# Shaping an antibody against a NIL domain-containing protein

The starting design is an antibody Fv that meets its target, a NIL domain-containing protein, in two places: the heavy chain rests against a helix, and the light chain lies across several strands.

Target sequence: MTKKRVHLTFTGKLTEEPILWQLSQTFDLVFNIRQADFTEGIGWIMAELEGEPQSLENGIEWLEARGVHVAPIEQDIVS

Starting design: VH: EVQLVESGGGLVQPGGSLRLSCAASGFTFSSNYMNWVRQAPGKGLEWVGQIFLKVTGYTTHYAESVKGRFTISRDDSKNSLYLQMNSLKTEDTAVYYCARTEGSYRSDFYWGQGTTVTVSS VL: DIVMTQTPLSLSVTPGQPASISCKSSQSLQVGPDLIYLNWVLQKPGQSPQRLIYEGSKRASGVPDRFSGSGSGTDFTLKISRVEAEDVGVYYCMQSLDGYTFGQGTKLEIK

Predicted structure:
């Protein structure tokens, strides 16, 4: 089990689609939203993904194929 | 050592077709997002399009200037990227680069040497 | 497609002097508090392009600290504090929010 913090960016119609629900139905990943903001035409989510390394890689690739930008956050942020 | 070697460029008449290839080595090709970028003589860089990975069904994205005319494909078993160019225009004259991107936001391009396409009567 | 506009298109600089290149996008490249989909790329004569700056202001590995990027929203700047002979080439801004788009390029020369 590996945790990866990511910044997800959604543009256009992606802001209206149930992408996170679809991700959870397609891959064995635990998903924890840390911050999010969606306005007209632009949305972003800062989230932690947890699962097996291969499931994380496949989930990120799947997100990118749908047009979601995925930016990894490799260093912990102290609150 | 990472290498990207393009081939298949040449002279073609307007309305014609051409297929470019890119041979990759020195990295796990099947795990990398692949791009075509072109540079017309004396002009700047222009992204042509991108192909994603097998798990996505090899989803592709194109610049508006080439949509419907160009097709990107890949063969992971041969470590090869392809660009099929149809209905070529004189504006498509350029050096065409194969490029990979790493990471999820894909801003660091690793470039090949390029192959020259000339569209002229 | 997001349009990227660079100024100037050509720049001739005395060695040791500063240089500044401006880039404007047709749409905001800033998403959330800190993420900016603006990059700077240098193509030196006879070489493949190389990334200088990503996320608006972060230097890529091996890039000297005389290069700095700044800006937000739609307006971005690349600065070179002291131009050296090895800095000659064509500089591009590039958006990575919706596909990719390069600016027209700025040719830097030493006078």
């Amino acid at each position: 089990m590996t945790k990866k913090r990511v910044h997800l960016t959604f543009t256009g119609k992606l802001t209206e689609e149930p992408i996170l629900w679809q991700l959870s139905q397609t891959f064995d990943l635990v998903f924890n939203i840390r911050q999010a903001d969606f306005t007209e035409g632009i949305g972003w989510i800062m989230a932690e993904l947890e699962g097996e390394p291969q499931s994380l890689e496949n989930g990120i690739e799947w997100l990118e194929a749908r047009g979601v930008h995925v930016a990894p956050i490799e260093q912990d942020i102290v609150s | 050592e990472v290498q990207l070697v393009e081939s298949g460029g040449g002279l073609v008449q307007p309305g014609g077709s051409l297929r470019l290839s890119c041979a990759a080595s020195g990295f796990t090709f099947s795990s990398n997002y692949m791009n075509w970028v072109r540079q017309a003589p004396g002009k700047g860089l222009e992204w042509v399009g991108q192909i994603f990975l097998k798990v996505t069904g090899y989803t592709t994205h194109y610049a508006e200037s080439v949509k419907g005319r160009f097709t990107i494909s890949r063969d992971d078993s041969k470590n090869s990227l392809y660009l099929q160019m149809n209905s070529l225009k004189t504006e498509d004259t350029a050096v065409y680069y194969c490029a990979r991107t790493e990471g999820s936001y894909r801003s660091d391009f690793y470039w090949g040497q390029g192959t020259t396409v000339t569209v002229s009567s | 497609d997001i349009v990227m506009t660079q100024t100037p298109l050509s720049l001739s600089v005395t060695p040791g002097q500063p240089a500044s290149i401006s880039c404007k996008s047709s749409q905001s490249l800033q998403v959330g508090p800190d993420l900016i989909y603006l990059n700077w790329v240098l193509q030196k004569p006879g070489q493949s392009p190389q990334r200088l700056i990503y996320e608006g202001s972060k230097r890529a590995s091996g890039v000297p600290d005389r290069f700095s990027g700044s800006g937000s929203g739609t307006d971005f700047t690349l600065k070179i504090s002291r131009v050296e002979a090895e800095d000659v080439g064509v500089y591009y801004c590039m958006q990575s929010l919706d596909g990719y788009t390069f600016g027209q390029g700025t040719k830097l020369e030493i006078k």

Every structure and binding effect here comes from computation rather than experiment. Residues are numbered sequentially along each chain, and those marked heavy-chain or light-chain belong to the antibody. Each mutant is compared with its parent, the best design so far, which stays in place until a mutant improves on it.

## Light-chain CDR1 and heavy-chain CDR3

Heavy-chain Ser104 grazes target Glu64 and Val70. Light-chain Val31 rests on target Thr9, Ile42 and Trp44, and light-chain Gly32 brushes that tryptophan. Does heavy-chain S104Y + light-chain V31Q + light-chain G32I improve or worsen binding?

It greatly worsens predicted binding, leaving no reliable pose. All three side chains grow, so crowding is plausible, but none can be singled out.

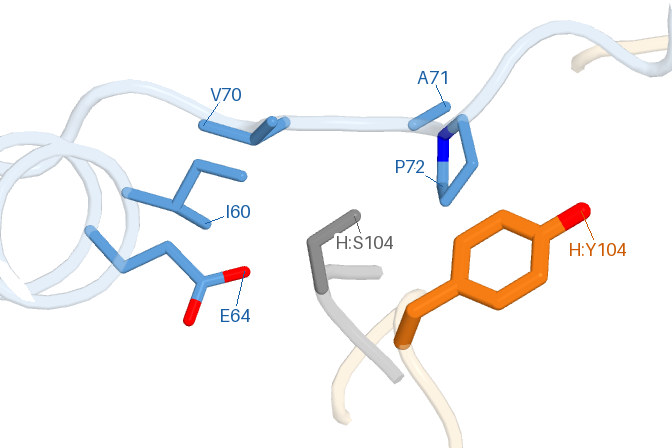
Heavy-chain S104Y near target Glu64 and Val70, with the old side chain gray, the new one orange and target residues blue. The close-ups each come from a single predicted structure, whose polar contacts are dashed; the description keeps to bonds found in a majority of the models.

Would light-chain G32L alone, replacing the glycine that skims target Trp44, be worth keeping?

No, predicted binding declines sharply, and the antibody's placement becomes uncertain. The loop may need glycine's small size, or its backbone freedom, to turn beside the bulky tryptophan.

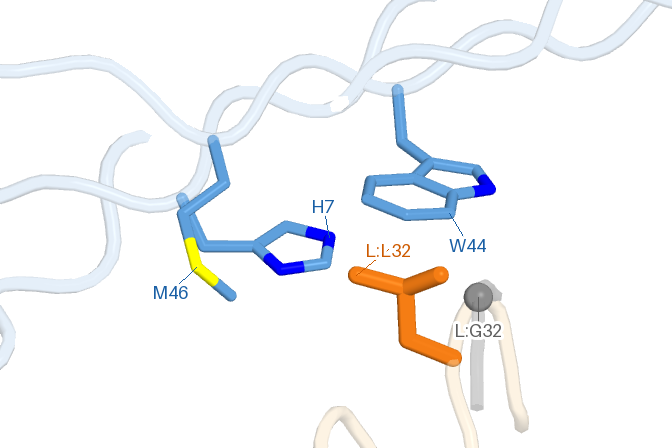
Light-chain G32L laid onto the parent's pose, near target His7, Trp44 and Met46.

Light-chain Tyr37 hydrogen-bonds to target Thr9 and lies against both Thr9 and His69. What would you anticipate from Y37R?

A steep predicted decline, with no dependable pose. Arginine can donate hydrogen bonds, but its flexible, charged side chain is probably a poor stand-in for a flat ring.

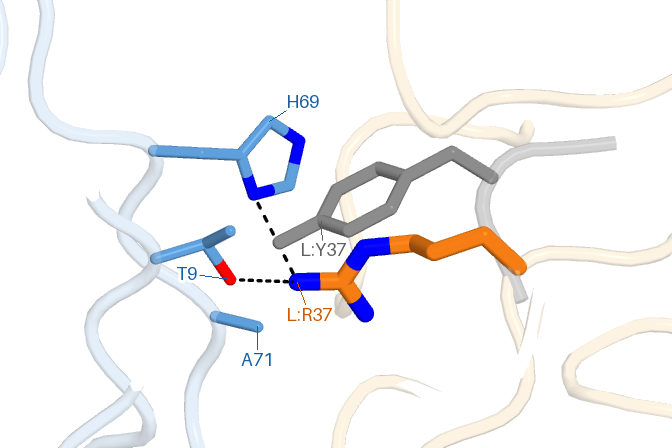
Light-chain Y37R beside target Thr9, His69 and Ala71.

What happens when light-chain Y37H replaces that same tyrosine over target Thr9 and His69?

Binding is expected to deteriorate badly, and no clear pose emerges. Histidine is aromatic but shorter and more polar, so it may be unable to pack and reach the threonine together.

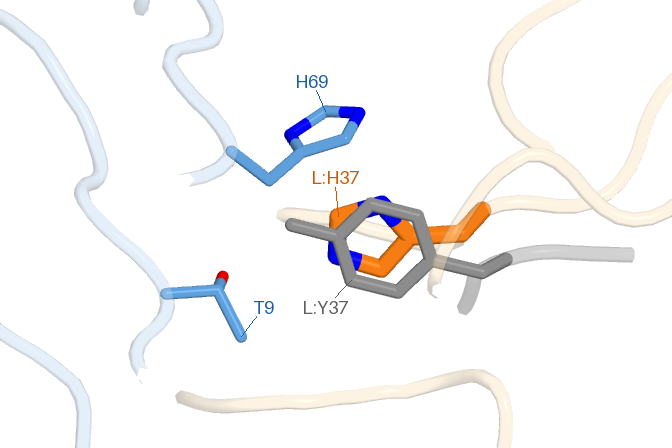
Light-chain Y37H beside target Thr9 and His69.

Can you tell whether light-chain Y37N, at the same contact, improves or worsens binding?

It worsens modelled binding severely, again without a trustworthy pose. Asparagine offers hydrogen bonding but little reach or surface. Together, these substitutions suggest that the site needs tyrosine's combination of ring, length and hydroxyl.

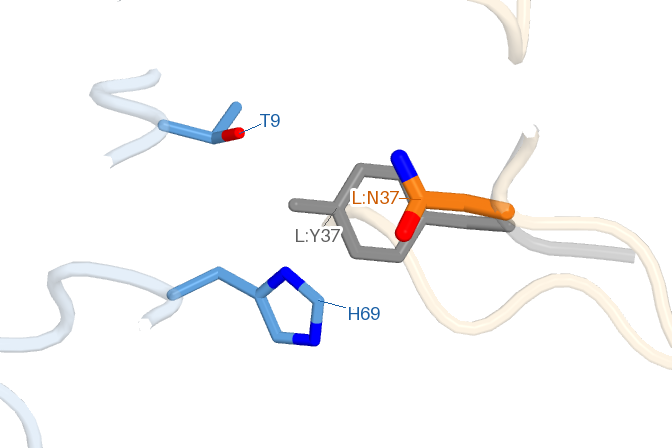
Light-chain Y37N beside target Thr9 and His69.

## The helix and the patch around target His7

Heavy-chain Thr56, in CDR2, sits against target Glu61 and Ala65. If T56F were adopted, would it be worth keeping?

No, computed binding falls far below the parent's. The mutant cannot be placed with confidence, but a phenyl ring is probably too large for the space threonine occupies against the helix.

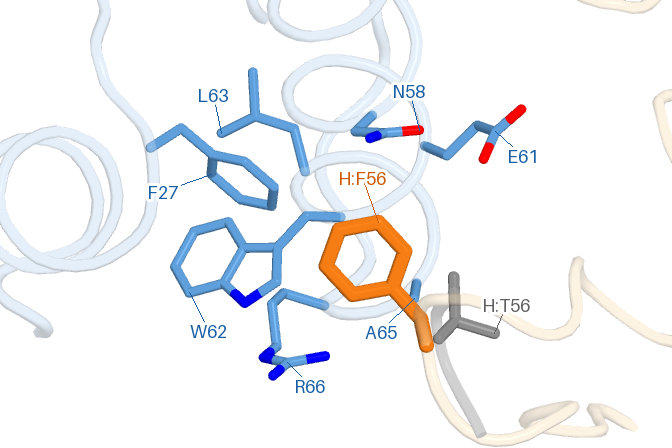
Heavy-chain T56F laid onto the parent's pose, near target Glu61, Trp62, Ala65 and Arg66.

Heavy-chain Tyr33 hydrogen-bonds to target Glu64, which heavy-chain Ser104 only grazes, while light-chain Asp34 has no lasting contact. What would you anticipate from heavy-chain Y33F + heavy-chain S104G + light-chain D34I?

A predicted improvement, and this mutant becomes the parent. Heavy-chain Phe33 gives up the hydrogen bond and rests on target Gly67, and heavy-chain Gly104 brushes target Glu64 and His69. Light-chain Ile34 now meets target His7 and Ile73. Added nonpolar contact may outweigh the lost bond, though this mutant alone cannot divide the credit.

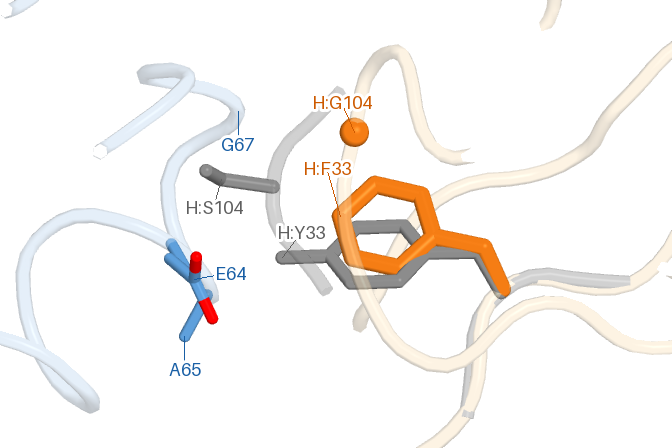
Heavy-chain Y33F + S104G near target Glu64, Ala65 and Gly67, with the old binder laid onto the new pose.

Light-chain Leu35 nestles against target His7 and Ala71. What happens when the antibody carries L35R?

Predicted binding deteriorates drastically, with no settled pose. Arginine probably forces a long, charged group into a snug site where it would have to shed water without gaining an acidic partner.

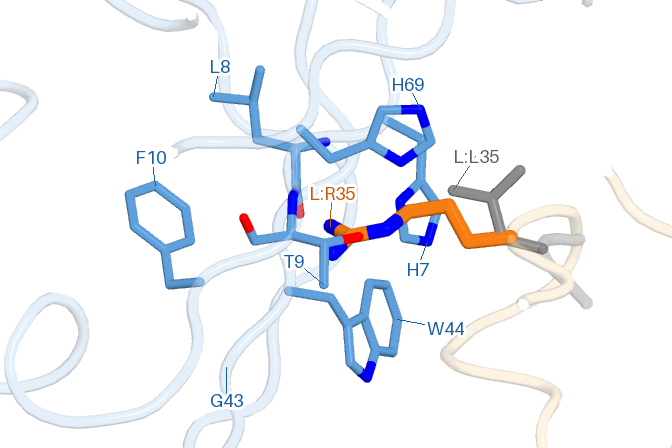
Light-chain L35R laid onto the parent's pose, near target His7, Thr9, Trp44 and His69.

Heavy-chain Gly103, in CDR3, makes no consistent contact with the target. Does G103P improve or worsen binding?

It improves modelled binding and is carried forward. The proline lies against target Glu64. Its ring adds contact surface and restricts the backbone, which may hold the loop in a shape that suits the helix.

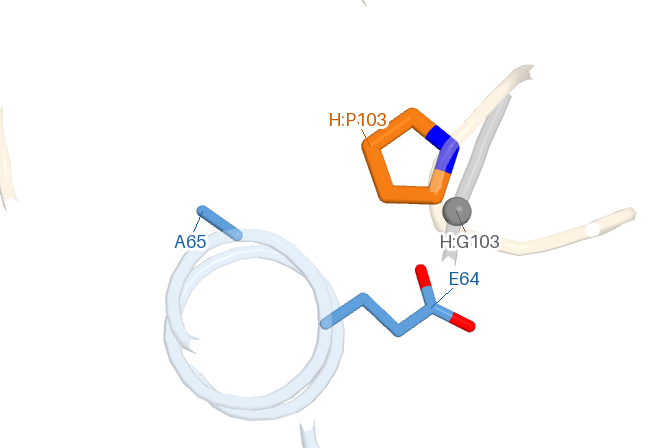
Heavy-chain G103P beside target Glu64 and Ala65.

## The strand surface and target Glu64

Light-chain Val31 now touches target Ile42 and Trp44, and its backbone hydrogen-bonds to target His7. Light-chain Tyr37 packs and hydrogen-bonds with target Thr9 and His69, while light-chain Leu97 leans on target Ile42. Would light-chain V31I + Y37Q + L97T be worth keeping?

No, predicted binding drops steeply. Light-chain Ile31 keeps the backbone bond and touches target Thr9 and Trp44. However, light-chain Gln37 only skims target His69, and light-chain Thr97 hardly reaches target Thr11 and Ile42. Elsewhere, light-chain Leu35 trades target Ala71 for His69, and heavy-chain Pro103 gains target Ala65. Losing the tyrosine plausibly contributes, given the earlier single substitutions, but its share is unknown.

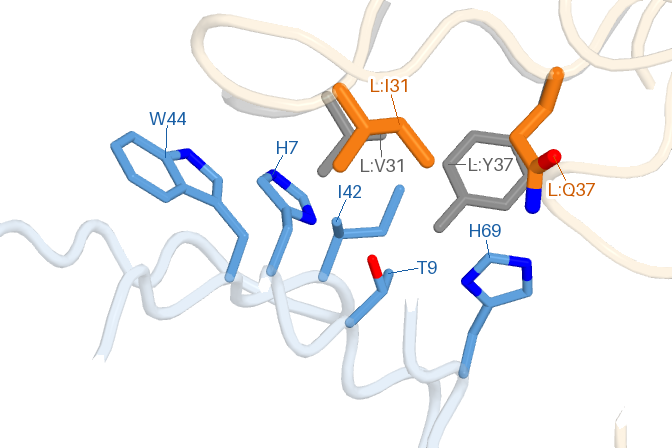
Light-chain V31I + Y37Q among target His7, Thr9, Ile42, Trp44 and His69.

Heavy-chain Gly104 makes only glancing contact with target Glu64. What would you anticipate from G104T?

Essentially no predicted change, so glycine stays. The threonine presses against target Glu64 and hydrogen-bonds to it, and heavy-chain Arg106 gains contact with target His69. These contacts do not explain the level result; perhaps the new bond merely repays the cost of displacing water.

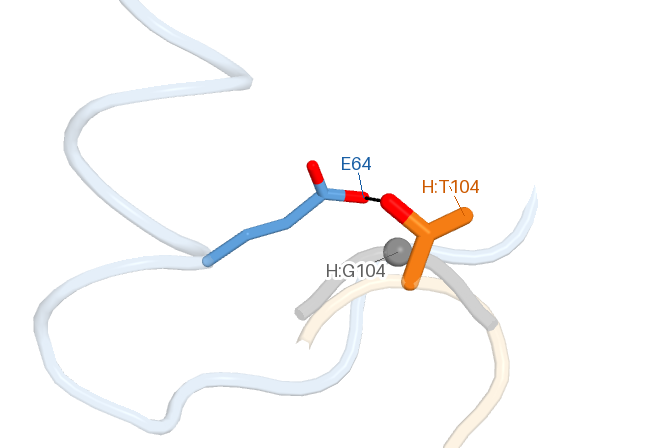
Heavy-chain G104T beside target Glu64.

Heavy-chain Phe52 covers target Gly67, while light-chain Val31 and Tyr37 hold the strands around target Trp44 and Thr9. What happens with heavy-chain F52H + light-chain V31Y + light-chain Y37L?

Computed binding deteriorates greatly, and the pose is uncertain. Leucine cannot make tyrosine's side-chain hydrogen bonds, the new tyrosine may crowd the strands, and histidine is more polar than phenylalanine. Any of these could contribute.

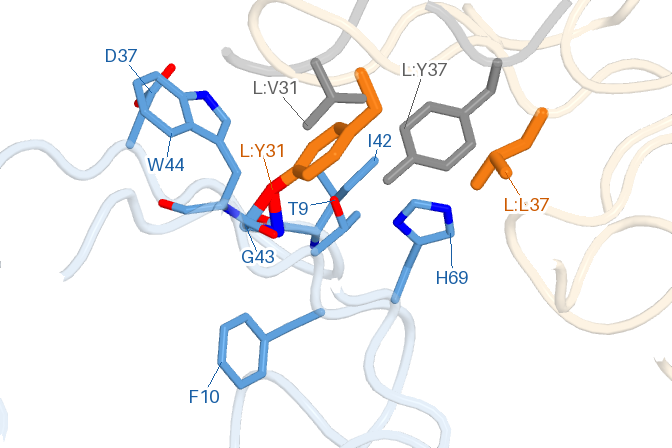
Light-chain V31Y + Y37L near target Thr9, Ile42, Trp44 and His69.

## The edges of the interface

Light-chain Ile34 rests on target His7 and Ile73. Can you tell whether I34D, restoring the original residue, improves or worsens binding?

It worsens predicted binding. The aspartate finds no stable partner, and light-chain Val31 loses touch with target Ile42. This reversal isolates one part of the earlier triple substitution and suggests that isoleucine's nonpolar contact helps in its own right.

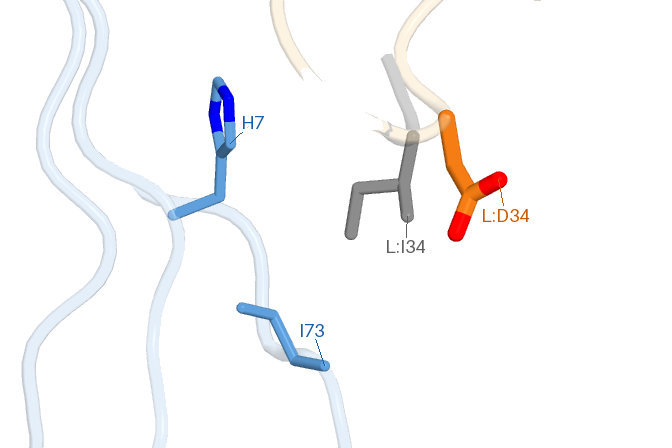
Light-chain I34D beside target His7 and Ile73.

Light-chain Asp98, in CDR3, has no persistent contact with the target. Would D98L be worth keeping?

Yes, modelled binding improves, making this the new parent. The leucine settles against target Thr11. Threonine has a methyl group as well as a hydroxyl, so it may offer leucine a small nonpolar surface that aspartate leaves unused.

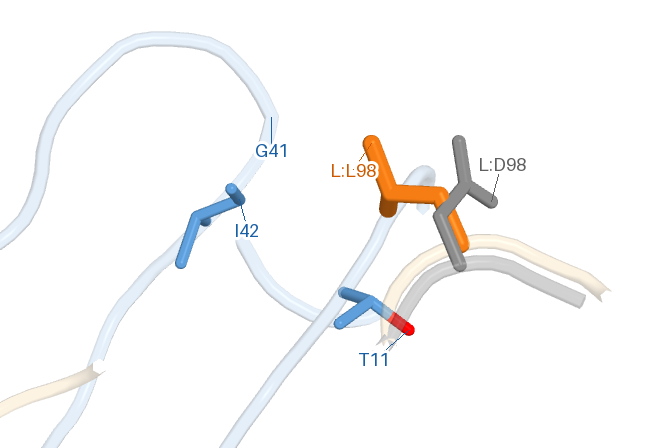
Light-chain D98L near target Thr11, Gly41 and Ile42.

Heavy-chain Leu53 touches target Ala65 on the helix. If you tried L53F, what would you anticipate?

A predicted decline, so leucine stays. Phenylalanine still meets target Ala65, but heavy-chain Val55 loses its contact with that alanine. The larger ring may nudge its neighbor away without gaining a new partner itself.

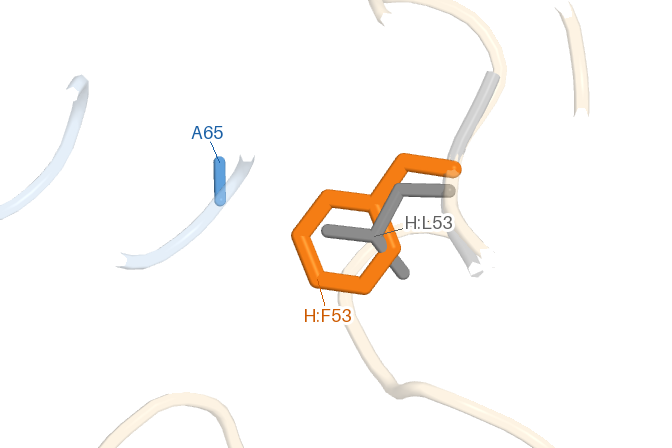
Heavy-chain L53F beside target Ala65.

## The whole interface

The best design carries heavy-chain Y33F + G103P + S104G and light-chain D34I + D98L. It is predicted to bind far better than the starting design, with a confidently modelled interface.

Its sequence: VH: EVQLVESGGGLVQPGGSLRLSCAASGFTFSSNFMNWVRQAPGKGLEWVGQIFLKVTGYTTHYAESVKGRFTISRDDSKNSLYLQMNSLKTEDTAVYYCARTEPGYRSDFYWGQGTTVTVSS VL: DIVMTQTPLSLSVTPGQPASISCKSSQSLQVGPILIYLNWVLQKPGQSPQRLIYEGSKRASGVPDRFSGSGSGTDFTLKISRVEAEDVGVYYCMQSLLGYTFGQGTKLEIK

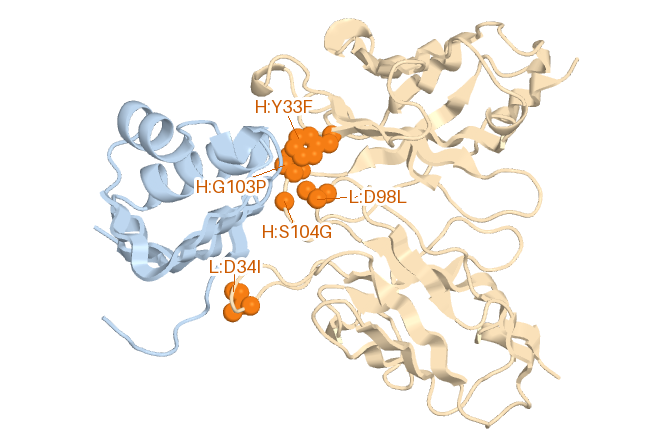
The final complex, with the target pale blue, the binder pale orange and side chains that differ from the start as orange spheres.

On the strands, the predictions favor light-chain Tyr37, which packs and hydrogen-bonds with target Thr9 and His69, surrounded by nonpolar side chains. Light-chain Val31 and Pro33 cover target Trp44, with a small, flexible glycine between them. Light-chain Ile34 and Leu35 gather around target His7, and light-chain Leu97 and Leu98 meet target Ile42 and Thr11, respectively.

At the helix, they favor modestly sized heavy-chain Leu53, Val55 and Thr56 along target Ala65 and Arg66, the ring of heavy-chain Phe52 over neighboring target Gly67, and rigid heavy-chain Pro103 against target Glu64.

They disfavor replacing light-chain Tyr37, adding bulk at light-chain position 32 or heavy-chain positions 53 and 56, and placing aspartate at light-chain position 34 or arginine at 35. The predicted gains come with new nonpolar contacts at previously idle positions, whereas an extra hydrogen bond to target Glu64 brings no clear benefit.